# Fitting a nanobody to a ClbS/DfsB family protein

The nanobody covers a patch of helices and neighboring loops on a bacterial ClbS/DfsB family four-helix bundle protein. This surface mixes aromatic and aliphatic side chains with exposed loop backbone and charged groups.

Target sequence: MRTYSDKNELKEEVLKSYKKYIAEFNDIPEKLKDLRIDEVDRTPAENLAYQVGWTTLILKWESDEQSGLEVKTPTETFKWNQLGELYQHFTETYASLTIKELTAQLNDNVDAIGNMIDSMSDEVLFKPHMRNWADSATKNAVWEVYKFIHINTVAPFGTFRTKIRKWKKVALK

Starting nanobody: QLQLVESGGGLVQAGGSMRLSCAASRNIVDYEMGWHRQAPGKQRELVAKINPFSIEYADSVKGRFTISRDNTKNTVYLQMNSLKVEDTAVYYCAARALLEHPVYWGQGTQVTVSS

Structure prediction before any mutation:
Amino acid sequence: MRTYSDKNELKEEVLKSYKKYIAEFNDIPEKLKDLRIDEVDRTPAENLAYQVGWTTLILKWESDEQSGLEVKTPTETFKWNQLGELYQHFTETYASLTIKELTAQLNDNVDAIGNMIDSMSDEVLFKPHMRNWADSATKNAVWEVYKFIHINTVAPFGTFRTKIRKWKKVALK
Amino acid sequence: QLQLVESGGGLVQAGGSMRLSCAASRNIVDYEMGWHRQAPGKQRELVAKINPFSIEYADSVKGRFTISRDNTKNTVYLQMNSLKVEDTAVYYCAARALLEHPVYWGQGTQVTVSS
């Protein structure tokens, strides 16, 4: 997993990778948001729903814990060995949204993550055992908060950008 | 490119123990690592997998096999106890980055359990 020298570098990479990712949806017609092609595992709407789902969850984990609630990850309902069911739940939750609406929600979530990073110290982000939701999520490792931010932003914005570009090559002539 | 090298296979008597190792060419801390096996004439099947969040075992090996990892050595282990003749197979190490990347496979190591 990539490392970061401080919280400013982390925030910069989140915003930079997001800008590249979200721009890929500008030329996708709304009528094609649910078009499945064999070459890629997700439609444009499913690709966006994945990001909206995870970015919503990490913001909720932090907000709930800061308000004094016990947090269960990834959700109360889905366990970490049920991610396929969780991803289907994301798709169903956002099924009625247009690409424009999904993009707007994701813009808000990424902005909120940027603000969350600003509110945290480097110690909170880069030292282990700074959040109960992080410690309870990883049973076979100890992960710092920045790793959860990375895996739900910078990393999927890169890999899912590749997926949507592949989808566009086949679906848009 | 992630490379995986298995070792530790060989011949063992039923009821015996064996430990397989899988050395990775780079850091695997955020990978899903796994062991699969393929017996003659059968399809490859999952034996065990480990990621930062969970460990899973095939029902046929629960209580007998233990998957573990040493991140400082970039190595994954399969401790196999109470071996049965039915455990005879080629054992493959597998690795996948957590974001649904392609699976990387080792070359395999033969495990033969004699009665």

Residues are numbered sequentially along each chain, without an antibody numbering scheme. All structures and outcomes are computed, and none has been checked by experiment.

## Round 1

Problem: What does F53R, in the binder's CDR2, do to the starting design?

Solution: It is predicted to diminish binding sharply. Phe53 nestles against target Trp80, Thr138, Trp143 and Phe148, whereas the arginine variant cannot be placed reliably. A charged group probably suits this largely aromatic pocket poorly.

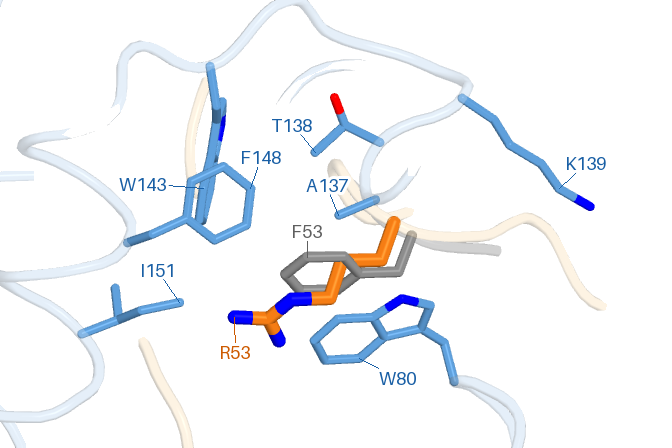
F53R, with the old side chain gray, the new one orange and target residues, including Trp80, Trp143 and Phe148, blue. Dashes in these pictures mark polar contacts in a single prediction; the text counts only contacts that most of the models share.

## Round 2

Problem: How does the starting design respond to P52V/H101W, in CDR2 and CDR3?

Solution: The pair is computed to be unfavorable. Val52 keeps proline's backbone hydrogen bonds to target Lys139 and Asn140. His101 only grazes target Thr159, while Trp101 leans on target Lys163. However, binder Glu100 loses its salt bridge to that lysine, and binder Phe53 loses contact with target Trp143. Either mutation could be responsible.

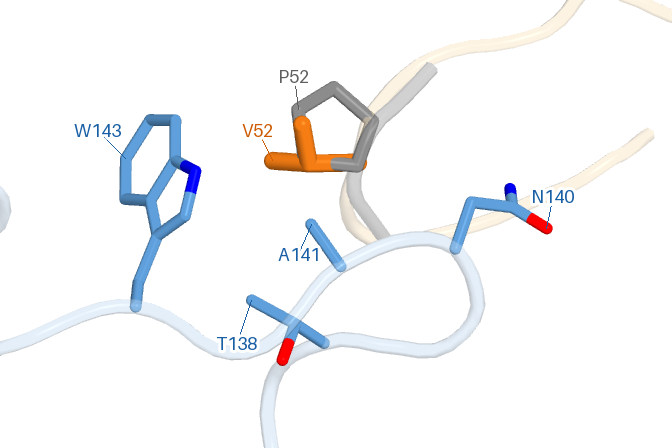
P52V beside target Thr138, Asn140, Ala141 and Trp143.

## Round 3

Problem: What follows when F53S puts a small polar residue in CDR2?

Solution: A large predicted loss follows, with no dependable pose. Serine probably cannot fill the space that the phenyl ring occupies among the target's aromatic residues.

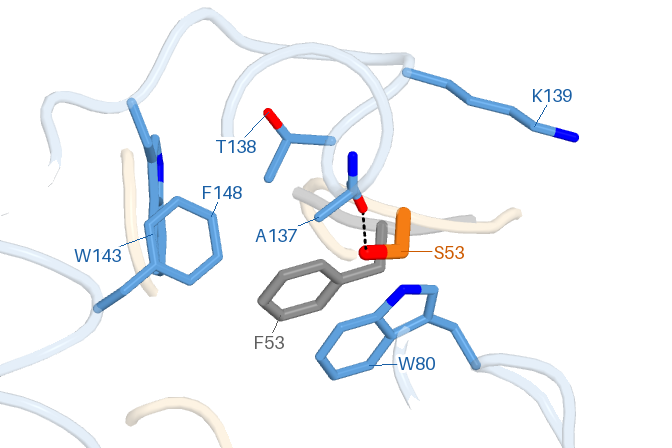
F53S with target Trp80, Trp143 and Phe148.

## Round 4

Problem: Does V103P, late in CDR3, change the prediction?

Solution: It is predicted to boost binding, and this variant becomes the current lead. Neither valine nor proline touches the target consistently, so direct contacts do not explain the result. Proline may restrict the loop to a useful shape.

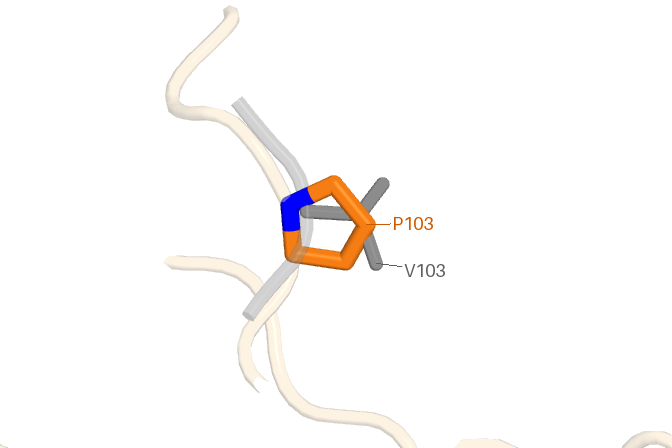
V103P, with no target residue near enough to draw.

## Round 5

Problem: How does I50Y/F53V, in CDR2, compare with the current lead?

Solution: The variant is predicted to bind far more weakly. In the lead, Ile50 rests on target Asn140 and Phe53 fills the aromatic pocket; after mutation, no convincing arrangement emerges. Tyrosine may crowd the target loop, or valine may leave the pocket underfilled.

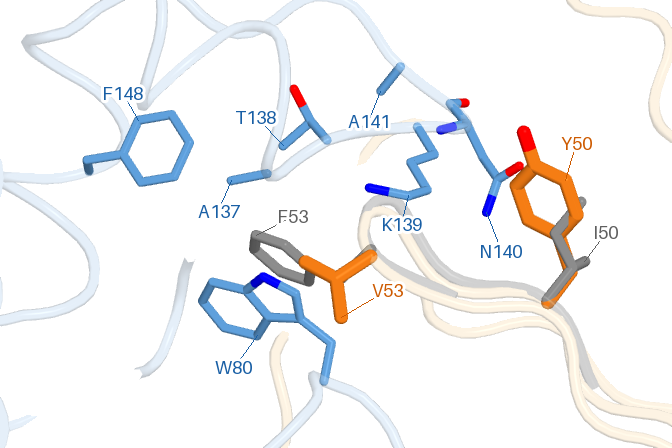
I50Y/F53V overlaid on the earlier pose, near target Trp80, Asn140 and Phe148.

## Round 6

Problem: What is the effect of P52T/L99I, spanning CDR2 and CDR3?

Solution: It is predicted to impair binding severely. The lead's Pro52 fits against the target loop from Thr138 to Trp143, and its Leu99 covers target Ile151, Ala155 and Pro156. The variant's placement is uncertain, so contacts cannot show which site suffers.

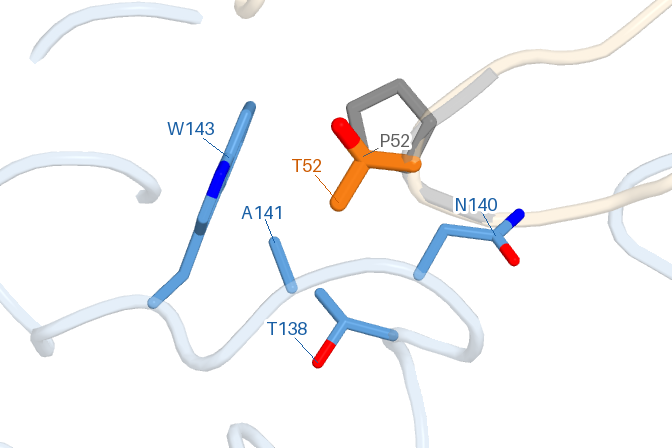
P52T next to target Thr138, Asn140 and Trp143.

## Round 7

Problem: How does D30L/F53Y, in CDR1 and CDR2, fare?

Solution: It is computed to be highly unfavorable, leaving no reliable pose. The lead's Asp30 hydrogen-bonds to target Trp143 and forms a salt bridge with target Lys147, and leucine's side chain can do neither. Tyrosine's hydroxyl may also be hard to accommodate in the pocket.

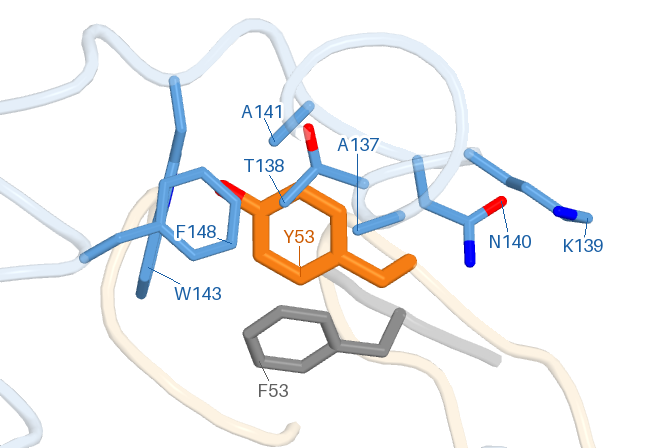
F53Y superimposed on the earlier pose, with target Thr138, Trp143 and Phe148.

## Round 8

Problem: What happens when D30N replaces a CDR1 carboxylate with an amide?

Solution: The result is a predicted loss. The binder adopts a different pose, in which Asn30 hydrogen-bonds to target Thr56 and Tyr94 instead of meeting Trp143 and Lys147. Since side-chain size hardly changes, the negative charge probably helps hold the lead's orientation.

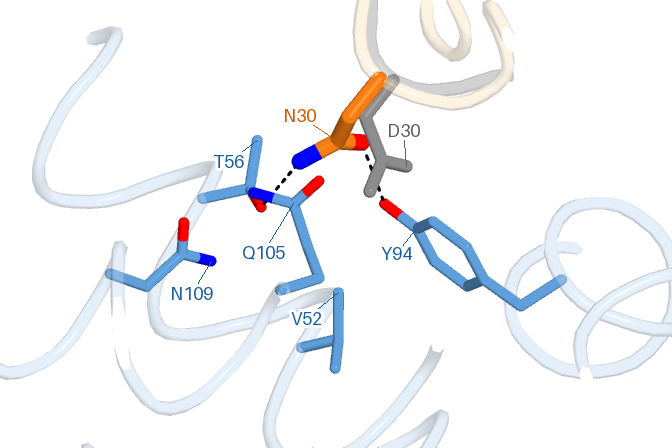
D30N near target Thr56, Tyr94 and Gln105, with the old binder laid onto the new pose.

## Round 9

Problem: What do the adjacent charges of P52E/F53R do in CDR2?

Solution: They are predicted to diminish binding greatly. Both original residues lie against target Trp143, and the charged variant finds no clear docking position. F53R alone shows a similar predicted loss in round 1, so the glutamate's share is unknown.

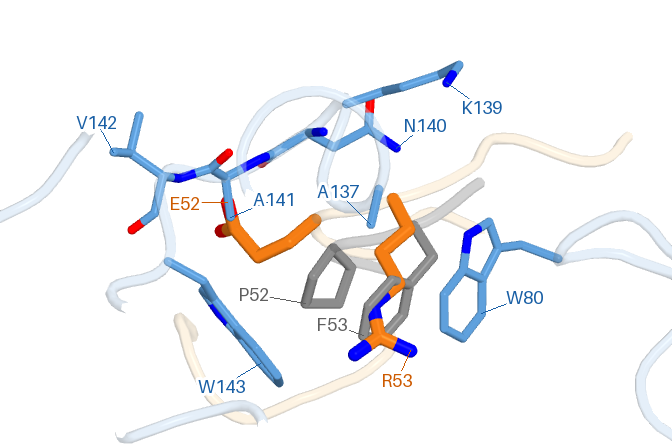
P52E/F53R placed on the earlier pose, beside target Trp80, Lys139 and Trp143.

## Round 10

Problem: Where does I28V/I55T, in CDR1 and CDR2, stand against the current lead?

Solution: It is predicted to bind more tightly, and both mutations are carried forward. Ile55 merely rests against target Asn140, whereas Thr55 hydrogen-bonds to it, plausibly a better match for a polar neighbor. Binder Leu98 also gains contact with target Ile151. Binder residue 28 makes no lasting contact in either form, but an indirect contribution remains possible.

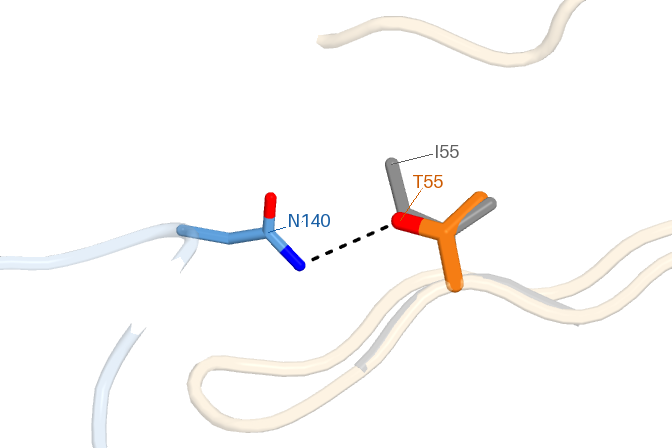
I55T beside target Asn140.

## Round 11

Problem: What comes of F53M/E100W, in CDR2 and CDR3?

Solution: The combination is predicted to impair binding. Flexible, nonpolar Met53 reaches the same pocket residues as phenylalanine. Trp100 trades glutamate's salt bridges with target Arg42 and Lys163 for packing against target Tyr50, Ala155, Pro156, Thr159 and Phe160. Binder Leu98 and Leu99 both lose touch with target Ile151. The added packing apparently fails to compensate, though the mutations' effects cannot be separated.

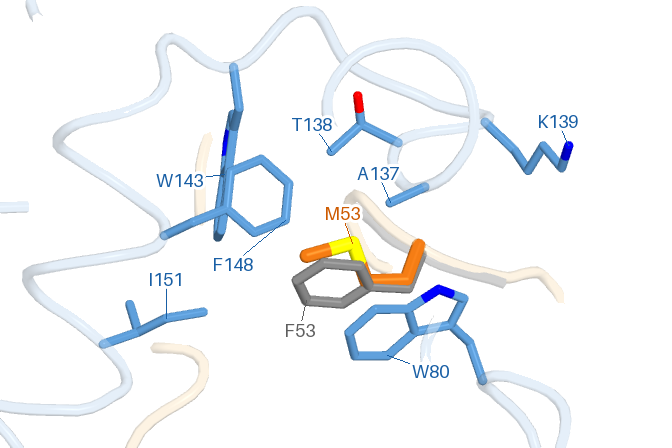
F53M among target Trp80, Thr138, Trp143 and Phe148.

## Round 12

Problem: How does shortening CDR1 and CDR2 side chains with D30G/E56D turn out?

Solution: It brings a steep predicted loss and no trustworthy pose. Glycine removes the side chain that engages target Met1, Trp143 and Lys147. Binder Glu56 has no persistent contact in the current lead, making D30G the likelier, though unproven, cause.

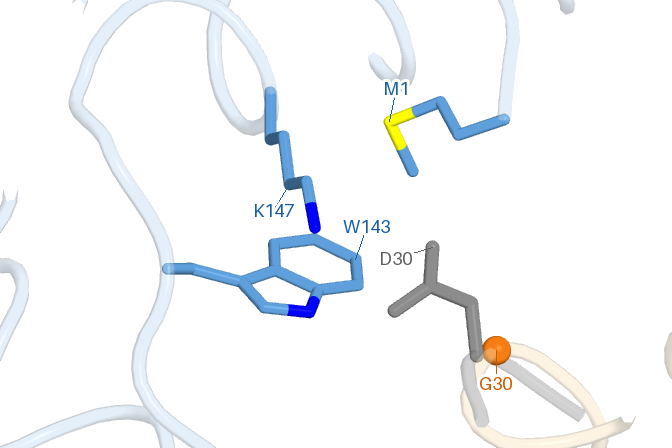
D30G overlaid on the earlier pose, with target Met1, Trp143 and Lys147.

## Round 13

Problem: What does N51T/F53I, with its branched side chains, do to CDR2?

Solution: The change is computed to be strongly unfavorable, and the binding geometry becomes uncertain. The lead's Asn51 has a backbone hydrogen bond with target Asn140, which threonine might disturb. Isoleucine is hydrophobic but may lack the reach to replace Phe53.

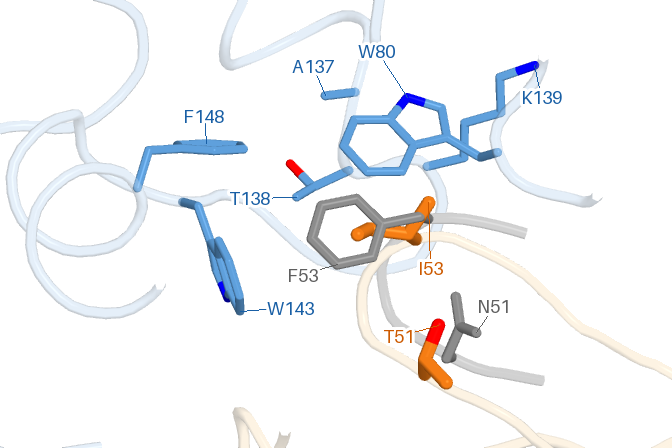
N51T/F53I with target Trp80, Thr138, Trp143 and Phe148.

## Round 14

Problem: How do the neighboring CDR2 tyrosines of F53Y/S54Y affect the current lead?

Solution: This variant is predicted to bind much more weakly. Phe53 and Ser54 both touch target Trp80, and Ser54 has a backbone hydrogen bond with target Asn140. Extra bulk may overcrowd this corner, although there is no reliable pose to confirm it.

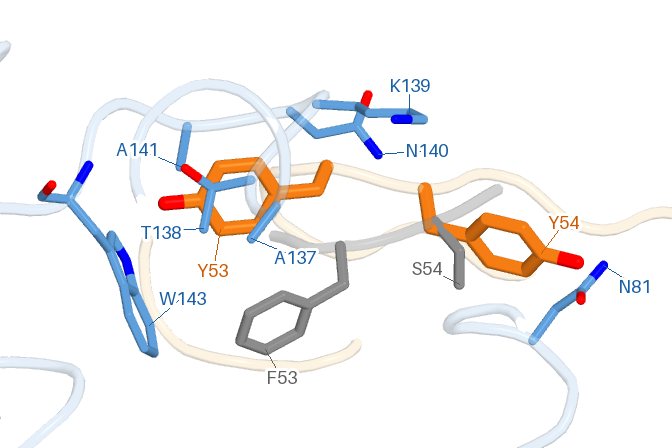
F53Y/S54Y set on the earlier pose, near target Asn81, Asn140 and Trp143.

## Round 15

Problem: What results from trimming CDR2 with P52G/S54A?

Solution: The predicted loss is large, and the binder has no well-defined placement. Both original residues make backbone hydrogen bonds with target Asn140. Glycine may loosen the turn that aligns them, while alanine removes serine's hydroxyl.

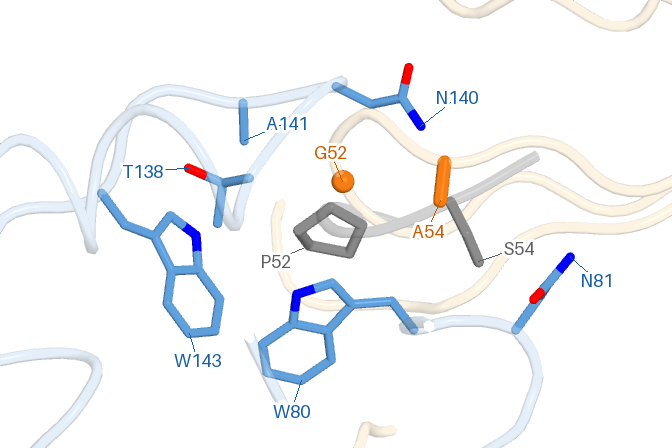
P52G/S54A superimposed on the earlier pose, with target Trp80, Asn140 and Trp143.

## Round 16

Problem: How does the CDR2 pair P52I/E56S perform?

Solution: It is predicted to impair binding heavily, yielding no credible pose. Pro52 sits against target Trp143 and bonds to the nearby loop backbone, while Glu56 has no steady partner. Isoleucine may distort that fit, though the pose survives valine in round 2 and E56S could contribute.

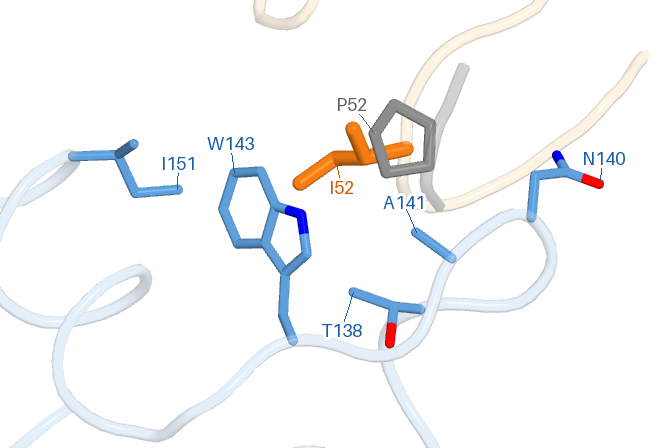
P52I beside target Asn140, Trp143 and Ile151.

## Round 17

Problem: What does S54T/L99V, in CDR2 and CDR3, do to the current lead?

Solution: It is predicted to improve binding, and both mutations are kept. Thr54 retains serine's contacts with target Trp80 and Asn140 and also reaches Asn81. Val99 still covers target Ile151, Ala155 and Pro156, adding a backbone hydrogen bond to Thr159.

Binder Phe53, Glu100 and His101 gain packing against target Ile151, Phe160 and Thr159, respectively, while binder Leu98 loses Ile151. The shorter valine may let CDR3 settle closer, but neither mutation is tested alone.

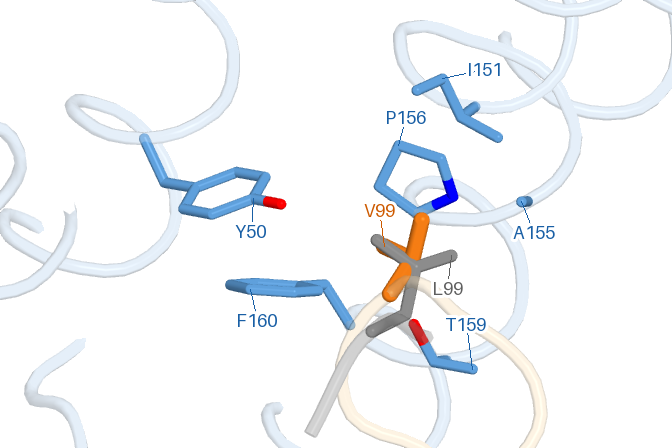
L99V with target Ile151, Ala155, Pro156 and Thr159.

## What this target wants from a binder

The best design carries I28V/S54T/I55T/L99V/V103P and is predicted to bind far more tightly than the start, with a confidently modelled interface.

Final nanobody: QLQLVESGGGLVQAGGSMRLSCAASRNVVDYEMGWHRQAPGKQRELVAKINPFTTEYADSVKGRFTISRDNTKNTVYLQMNSLKVEDTAVYYCAARALVEHPPYWGQGTQVTVSS

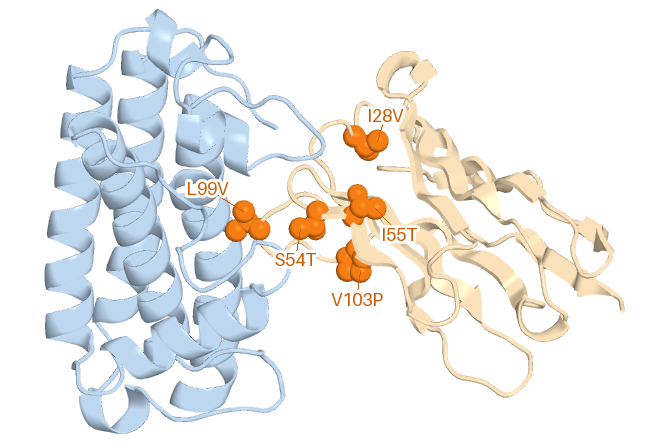
The final complex, with the target pale blue, the binder pale orange and the mutated side chains as orange spheres.

In CDR2, the predictions favor phenylalanine at position 53, seated among target Trp80, Trp143 and Phe148. Around it, they favor Asn51, Pro52 and small polar threonines at 54 and 55, all hydrogen-bonding with target Asn140, mostly through backbone bonds.

In CDR1, they favor a negative Asp30 facing target Lys147. In CDR3, they favor a compact hydrophobic Val99 against the target helix, an acidic Glu100 pairing with target Arg42 and Lys163, and Pro103 outside the contact surface.

The predictions argue against charged or small polar residues at binder position 53, and against neutralizing Asp30. Other replacements of Phe53, changes to Pro52, and bulky aromatics at 50, 54, 100 or 101 also accompany predicted losses, although that evidence comes only from paired mutations.